The target was a toxin from Actinomycetota, possibly a single domain of it: MGLAIADTALRHGVARADALHAVRNHIRTFDLDEGFMMHIGPSHDGTLLEVGVVTRQGRSIVIHAMPARDKFTERRRP

The starting antibody Fv, numbered sequentially along each chain, was: VH: QVQLKESGPGLVAPSQSLSITCTVSGFSLTDDDVNWVRQPPGKGLEWLGMIYTGGGTSYNSALKSRLSISKDNSKSQVFLKMNSLHTDDTARYYCARDDLSRWDYWGQGTTLTVSS VL: DIQMTQSPASLSASVGETVTITCRASGNIEIMAAWYQQKQGKSPQLLVYYGDYLLDGVPSRFSGSGSGTQYSLKINSLQPEDFGSYYCQHLYSLPLTFGGGTKLEIK

In silico complex, binder last:
Amino acid sequence: MGLAIADTALRHGVARADALHAVRNHIRTFDLDEGFMMHIGPSHDGTLLEVGVVTRQGRSIVIHAMPARDKFTERRRP
Amino acid sequence: QVQLKESGPGLVAPSQSLSITCTVSGFSLTDDDVNWVRQPPGKGLEWLGMIYTGGGTSYNSALKSRLSISKDNSKSQVFLKMNSLHTDDTARYYCARDDLSRWDYWGQGTTLTVSS
Amino acid sequence: DIQMTQSPASLSASVGETVTITCRASGNIEIMAAWYQQKQGKSPQLLVYYGDYLLDGVPSRFSGSGSGTQYSLKINSLQPEDFGSYYCQHLYSLPLTFGGGTKLEIK
């Protein structure tokens, strides 16, 4: 069990545990096609993260994690 | 229309420094990372380093002591600097957009020749 | 550091044939592999990302496959415009290394 995480997903300094926490406790998701789902959710300290997960054949890998950018947290059109 | 274009000095003497500018359009440097790659004549691709949306950098460890990548988001420019040039640094230098690990747009590349 | 061992280094094939180029990663890269085509004198162009997703606009005769440490690019029904060099790359960890390349020549 476990969600795999690419080392490059953590390049912006998000801890592994915080990326997983944000996915599990997401408040919003965006389907960006190609099996890619962006999750918006909190780190353990409440900071909103964007965490990108690619799912293939029932297996998932985190490929991206960083503090959530405005395009994922604002209600305005991009 | 996403575009990247490299510009550099073309010819540089050994031991001097290189500065190449990657000018981007059609996307913001706050949205996507940018990678640098080089290709010596007749040879393969070598990753040099990258600059993240937030301004952090990572480098190929073999070149790290000589490389510096920076950017100016307001000018849509990414800068590659390399010190202590040697003839083995002769190559075509590319920048590429990195959209969630998809390098979907590359510049045309600029050739650097290191020769006296 | 994860190395990408690409084979073959060169390949000669006729129009209409099916060819397969392979890359072996020295460590598990999950599905974080990409494939590029580079025609002589041009920049590399992305064909496949995330192991098997075909970039929009790339002909469907190209396909990627693999997971873990073994990855392949397949070109069905080879066309004259497929002549050039092909590179794999992993994007799992730093450094983001490329395979050594495959020069594809059309007979």

All structures and binding outcomes described here came from computation, not experiment.

The first mutant had asparagine in place of heavy-chain Asp33 (CDR-H1) and histidine in place of heavy-chain Tyr52 (CDR-H2). Predicted affinity fell sharply. Asp33 had formed a salt bridge with Arg11 in a target loop, which neutral asparagine only grazed. Histidine kept the tyrosine's contact with that arginine and also reached target His12. The lost charge pair was the likelier cause, though the substitutions were not separated.

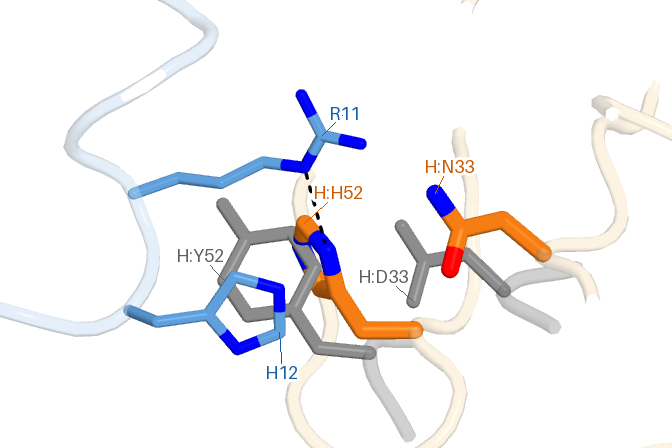
Heavy-chain Asn33 and His52 near target Arg11 and His12, with old side chains gray, new ones orange and target residues blue. The close-ups each come from a single predicted structure, whose polar contacts are dashed; the discussion ignores those that don't recur across predictions.

With aspartate in place of light-chain Tyr92 (CDR-L3), predicted affinity fell. The backbone hydrogen bonds to target Asp7 and Thr8 survived, but the ring's packing against target Ala6 and Asp7 was gone. A negative charge now sat beside Asp7, and repulsion probably added to the cost.

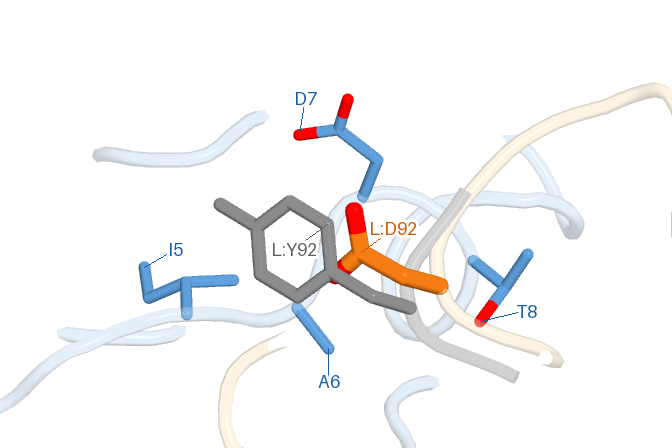
Aspartate in place of light-chain Tyr92, beside target Ala6, Asp7 and Thr8.

Leucine in place of heavy-chain Asp31 (CDR-H1) lowered predicted affinity. The aspartate had made a salt bridge with target Lys71 and a hydrogen bond to Arg69 involving the backbone. Leucine merely brushed Arg69, suggesting that a hydrocarbon side chain had little to offer this basic patch.

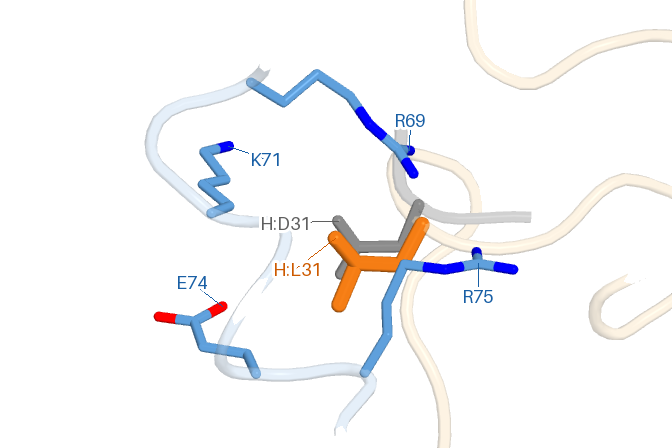
Leucine in place of heavy-chain Asp31, near target Arg69 and Lys71.

The next mutant carried phenylalanine in place of both light-chain Tyr53 (CDR-L2) and Tyr92. Predicted affinity held about steady, and the starting sequence remained the working design. Phe53 lost the hydrogen bonds to the backbone of target Glu34 and Gly35 but still lay against Glu34 and Arg56. Phe92 retained its contact with target Ala6 and its backbone hydrogen bonds. Neither hydroxyl appeared essential.

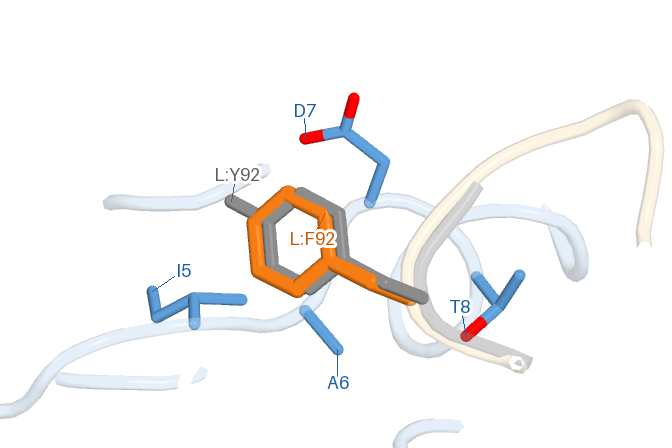
Phenylalanine in place of light-chain Tyr92, beside target Ala6, Asp7 and Thr8.

With alanine in place of heavy-chain Leu100 (CDR-H3), predicted affinity rose, and this mutant became the working design. Leucine had rested against target Phe36, Met38 and His64, whereas alanine reached only His64. Elsewhere, heavy-chain Asp32 gained a salt bridge with target Arg69 and heavy-chain Asp33 a hydrogen bond to target His12, although heavy-chain Asp31 lost its bridge to target Lys71. The smaller side chain may have let the heavy chain settle more favorably.

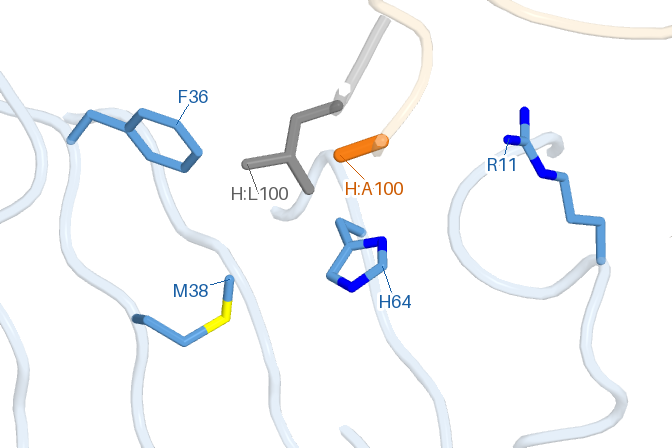
Alanine in place of heavy-chain Leu100, with target Arg11, Phe36, Met38 and His64.

Phenylalanine in place of light-chain Met32 (CDR-L1) sent predicted affinity steeply down. Methionine had fitted against target Ala6 and Ile63, but the mutant could not be placed reliably on the target. A rigid ring may have been too bulky for a space that a flexible side chain could follow.

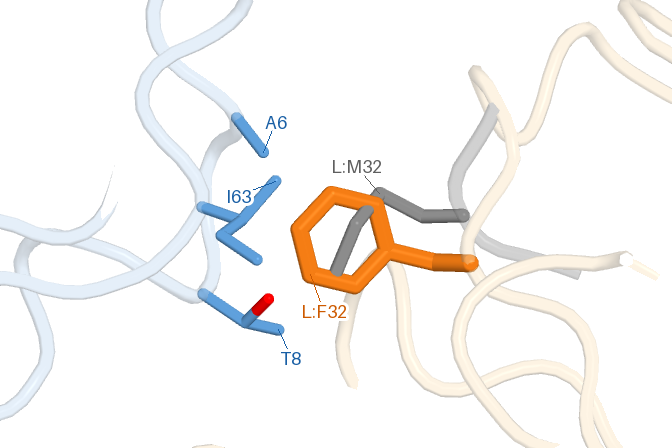
Phenylalanine in place of light-chain Met32, with target Ala6, Thr8 and Ile63.

Methionine in place of heavy-chain Asp32 (CDR-H1), together with tyrosine in place of light-chain Leu91 (CDR-L3), produced a large fall in predicted affinity. The salt bridge from Asp32 to target Arg69 dwindled to a glancing contact, while Tyr91 preserved the backbone hydrogen bond to target Thr8. The missing bridge offered the simpler explanation, but a cost from the larger residue at 91 could not be excluded.

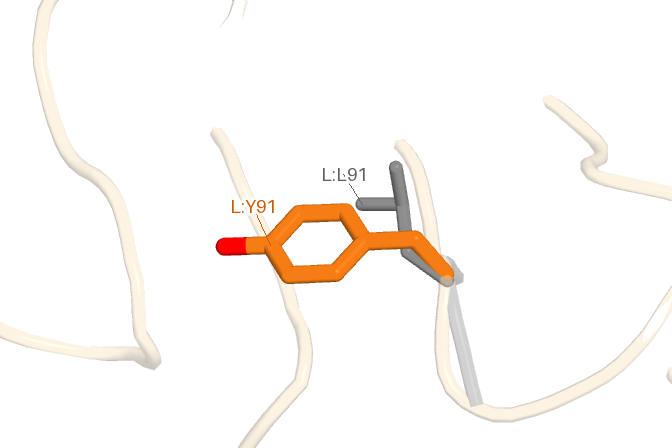
Tyrosine in place of light-chain Leu91, with no target residue close enough to be drawn.

Another mutant had serine in place of light-chain Asp52 and arginine in place of light-chain Tyr53, both in CDR-L2. Predicted affinity rose, and the pair joined heavy-chain Ala100 in the working design. Serine exchanged the salt bridge with target Arg56 for a hydrogen bond. Tyrosine had lain across target Asp33, Glu34, Phe36 and Val54, bonding to the backbone of Glu34. Arginine stayed against Phe36, formed a salt bridge with Glu34 and bonded to the backbone of target Leu32 and Asp33. A more positive loop plausibly suited this acidic stretch, though the credit belonged to the pair.

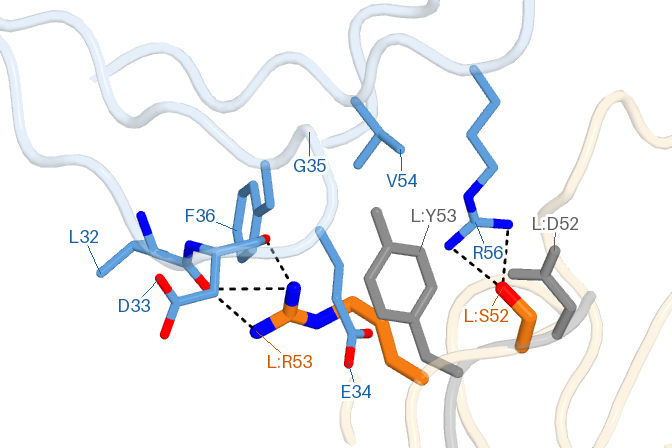
Light-chain Ser52 and Arg53, with target Leu32, Asp33, Glu34, Phe36 and Arg56.

With arginine in place of light-chain Tyr50 (CDR-L2) and leucine in place of light-chain Ser52, predicted affinity dropped markedly. Tyrosine had covered Phe36, Val54 and Ile63 on the target's strands. Arginine gained a salt bridge with target Asp33 but lost Val54, and leucine could bond to target Arg56 only through backbone. The new charge pair apparently could not make up for the lost ring and serine hydroxyl.

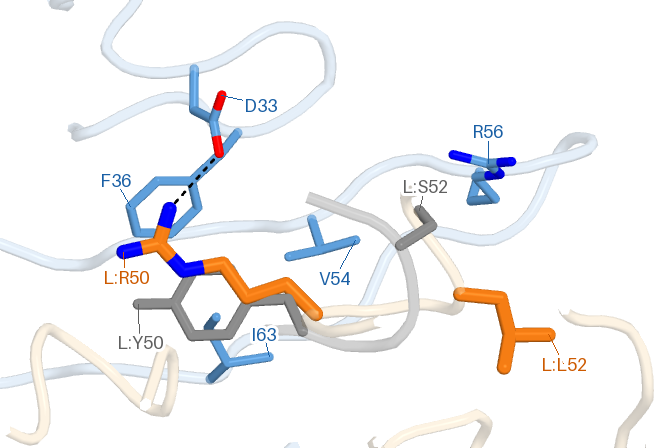
Light-chain Arg50 and Leu52, with target Asp33, Phe36, Val54, Arg56 and Ile63.

Isoleucine in place of heavy-chain Asp33 cut predicted affinity severely. It still lay against target Arg11 and His12, but could make neither the salt bridge to the former nor the hydrogen bond to the latter. This lone substitution, consistent with the earlier asparagine mutant, suggested that the site needed a carboxylate and that simply filling it was insufficient.

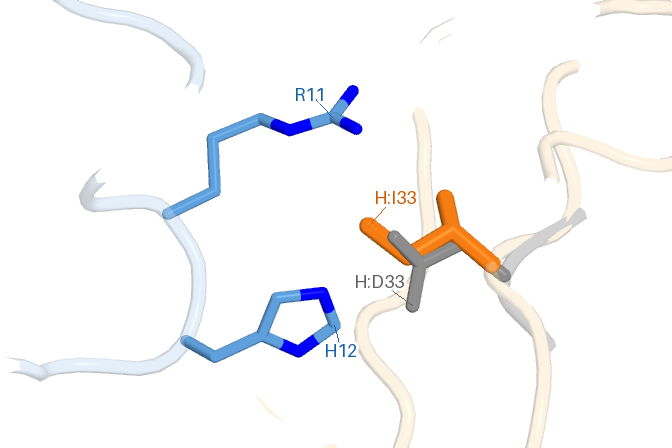
Isoleucine in place of heavy-chain Asp33, beside target Arg11 and His12.

Tryptophan in place of heavy-chain Asp33 was then combined with isoleucine in place of light-chain Arg53. Predicted affinity fell a long way. No dependable bound arrangement emerged, so the new contacts were unknown. The substitutions removed the charged partners of target Arg11 and Glu34, and the isoleucine result at heavy-chain 33 implied that the first loss alone might have sufficed.

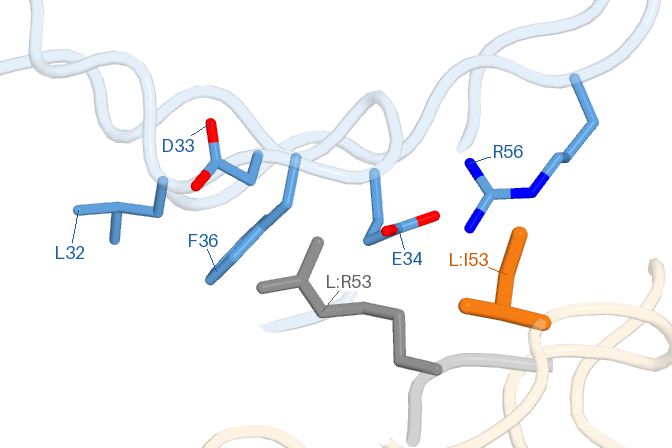
Isoleucine in place of light-chain Arg53, with target Leu32, Asp33, Glu34 and Phe36.

For the mutant with tyrosine in place of heavy-chain Ser101 (CDR-H3) and leucine in place of light-chain Gly51 (CDR-L2), predicted affinity fell heavily. Tyrosine gave up the serine's hydrogen bond to target Arg11 but made new ones to Thr8, Ala9 and Ile63. Leucine pressed against target Arg56, which glycine had hardly reached. Meanwhile, light-chain Ile31 and Met32 lost their contacts with target Ile61 and Ala6, respectively. The added bulk may have displaced neighbors that already fitted well.

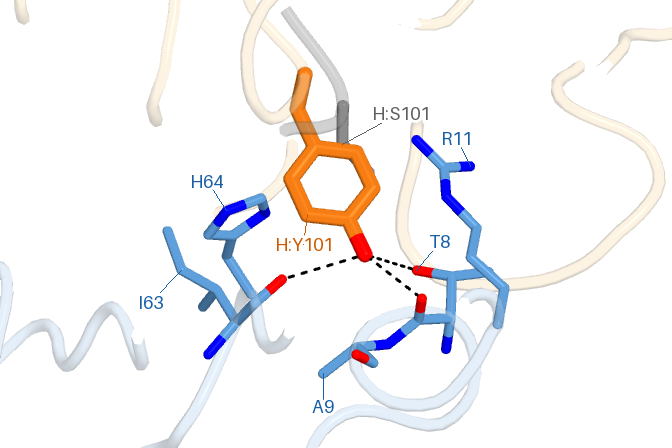
Tyrosine in place of heavy-chain Ser101, among target Thr8, Ala9, Arg11, Ile63 and His64.

Tyrosine in place of heavy-chain Asp98 (CDR-H3), with tryptophan in place of light-chain Tyr92, left predicted affinity far lower. Tyr98 only skimmed target Arg11, with which the aspartate had formed a salt bridge, and the bridge from heavy-chain Asp32 to target Arg69 also disappeared. Trp92 kept the backbone hydrogen bonds and added contact with target Ile5. Suspicion therefore rested mainly on the lost acid, although neither substitution was tested alone.

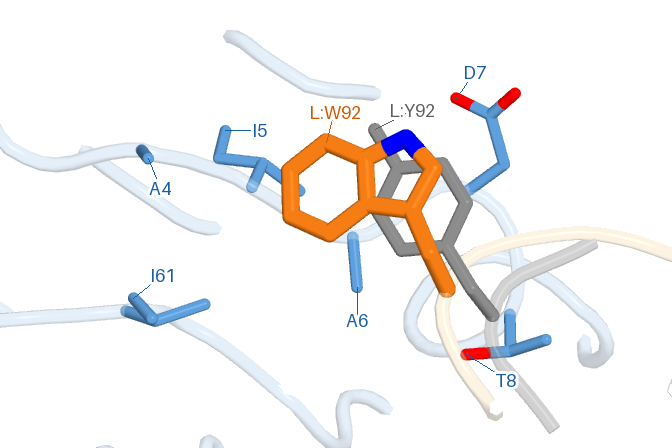
Tryptophan in place of light-chain Tyr92, beside target Ile5, Ala6, Asp7 and Thr8.

With glycine in place of heavy-chain Asp31 and leucine in place of heavy-chain Asp99 (CDR-H3), the fall in predicted affinity was large. Asp31 had become peripheral in the working design, and glycine made no lasting contact. Asp99, however, had bridged to target Arg69 and Lys71, and leucine only grazed Arg69. Heavy-chain Asp32 lost its bridge as well, so the basic patch was probably left short of countercharge.

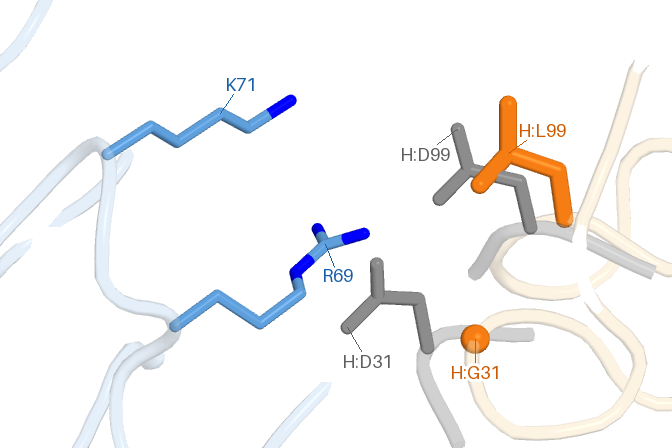
Heavy-chain Gly31 and Leu99, with target Arg69 and Lys71.

Aspartate in place of heavy-chain Ser101 and asparagine in place of light-chain Ile31 (CDR-L1) brought predicted affinity down sharply. Serine had hydrogen-bonded to target Arg11, and isoleucine had nestled against target Val54, Ile61 and Ile63. The mutant's position on the target was too uncertain to yield contacts. A polar amide on that hydrophobic surface could have been responsible, as could another acid among those already around Arg11.

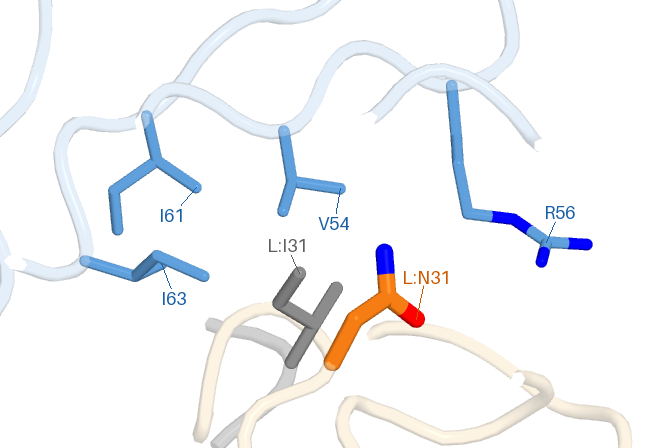
Asparagine in place of light-chain Ile31, with target Val54, Ile61 and Ile63.

With valine in place of light-chain Ile31 and alanine in place of light-chain Gly51, predicted affinity fell. The shorter valine reached target Val54 and Ile61 but no longer Ile63. Alanine, like glycine, scarcely met target Arg56, and light-chain Arg53 lost its salt bridge with target Glu34. Either thinner packing or a shift in CDR-L2 could have accounted for the decline.

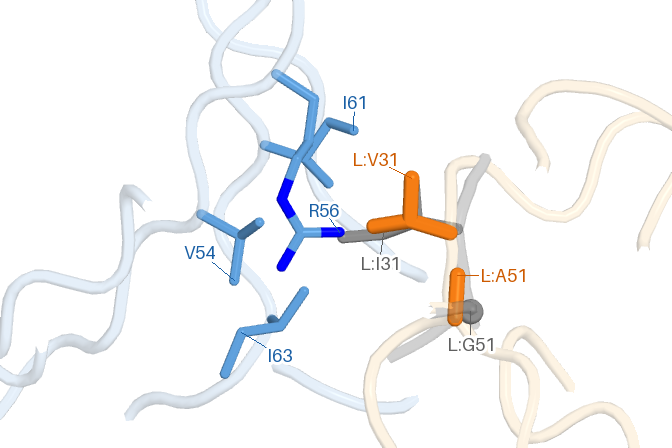
Light-chain Val31 and Ala51, with target Val54, Arg56, Ile61 and Ile63.

The best design thus carried alanine in place of heavy-chain Leu100, serine in place of light-chain Asp52 and arginine in place of light-chain Tyr53. Its interface was modelled with confidence, and its predicted affinity stood far above that of the start.

Its sequence was: VH: QVQLKESGPGLVAPSQSLSITCTVSGFSLTDDDVNWVRQPPGKGLEWLGMIYTGGGTSYNSALKSRLSISKDNSKSQVFLKMNSLHTDDTARYYCARDDASRWDYWGQGTTLTVSS VL: DIQMTQSPASLSASVGETVTITCRASGNIEIMAAWYQQKQGKSPQLLVYYGSRLLDGVPSRFSGSGSGTQYSLKINSLQPEDFGSYYCQHLYSLPLTFGGGTKLEIK

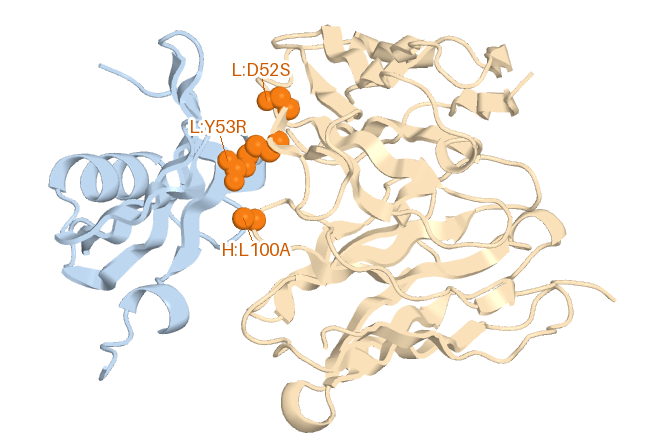
The final complex, with the target pale blue, the binder pale orange and the side chains that differ from the start as orange spheres.

Against this target, the predictions favored an acidic heavy chain: Asp33 and Asp98 for target Arg11, Asp32 for target Arg69, and Asp99 for target Arg69 and Lys71. The evidence was firmest for Asp33, the only one of these replaced alone. They also favored alanine over leucine at heavy-chain 100, with a small serine retained at 101.

In the light chain, the predictions favored Ile31, Met32 and Tyr50 over the hydrophobic surface around target Val54, Ile61 and Ile63, the pair Ser52 and Arg53 facing target Arg56 and Glu34, and an aromatic residue at 92 with its backbone bonded to target Asp7 and Thr8. They disfavored neutralizing the heavy-chain acids, placing an acid beside target Asp7, and adding bulk at light-chain 32 or at heavy-chain 101 and light-chain 51 together.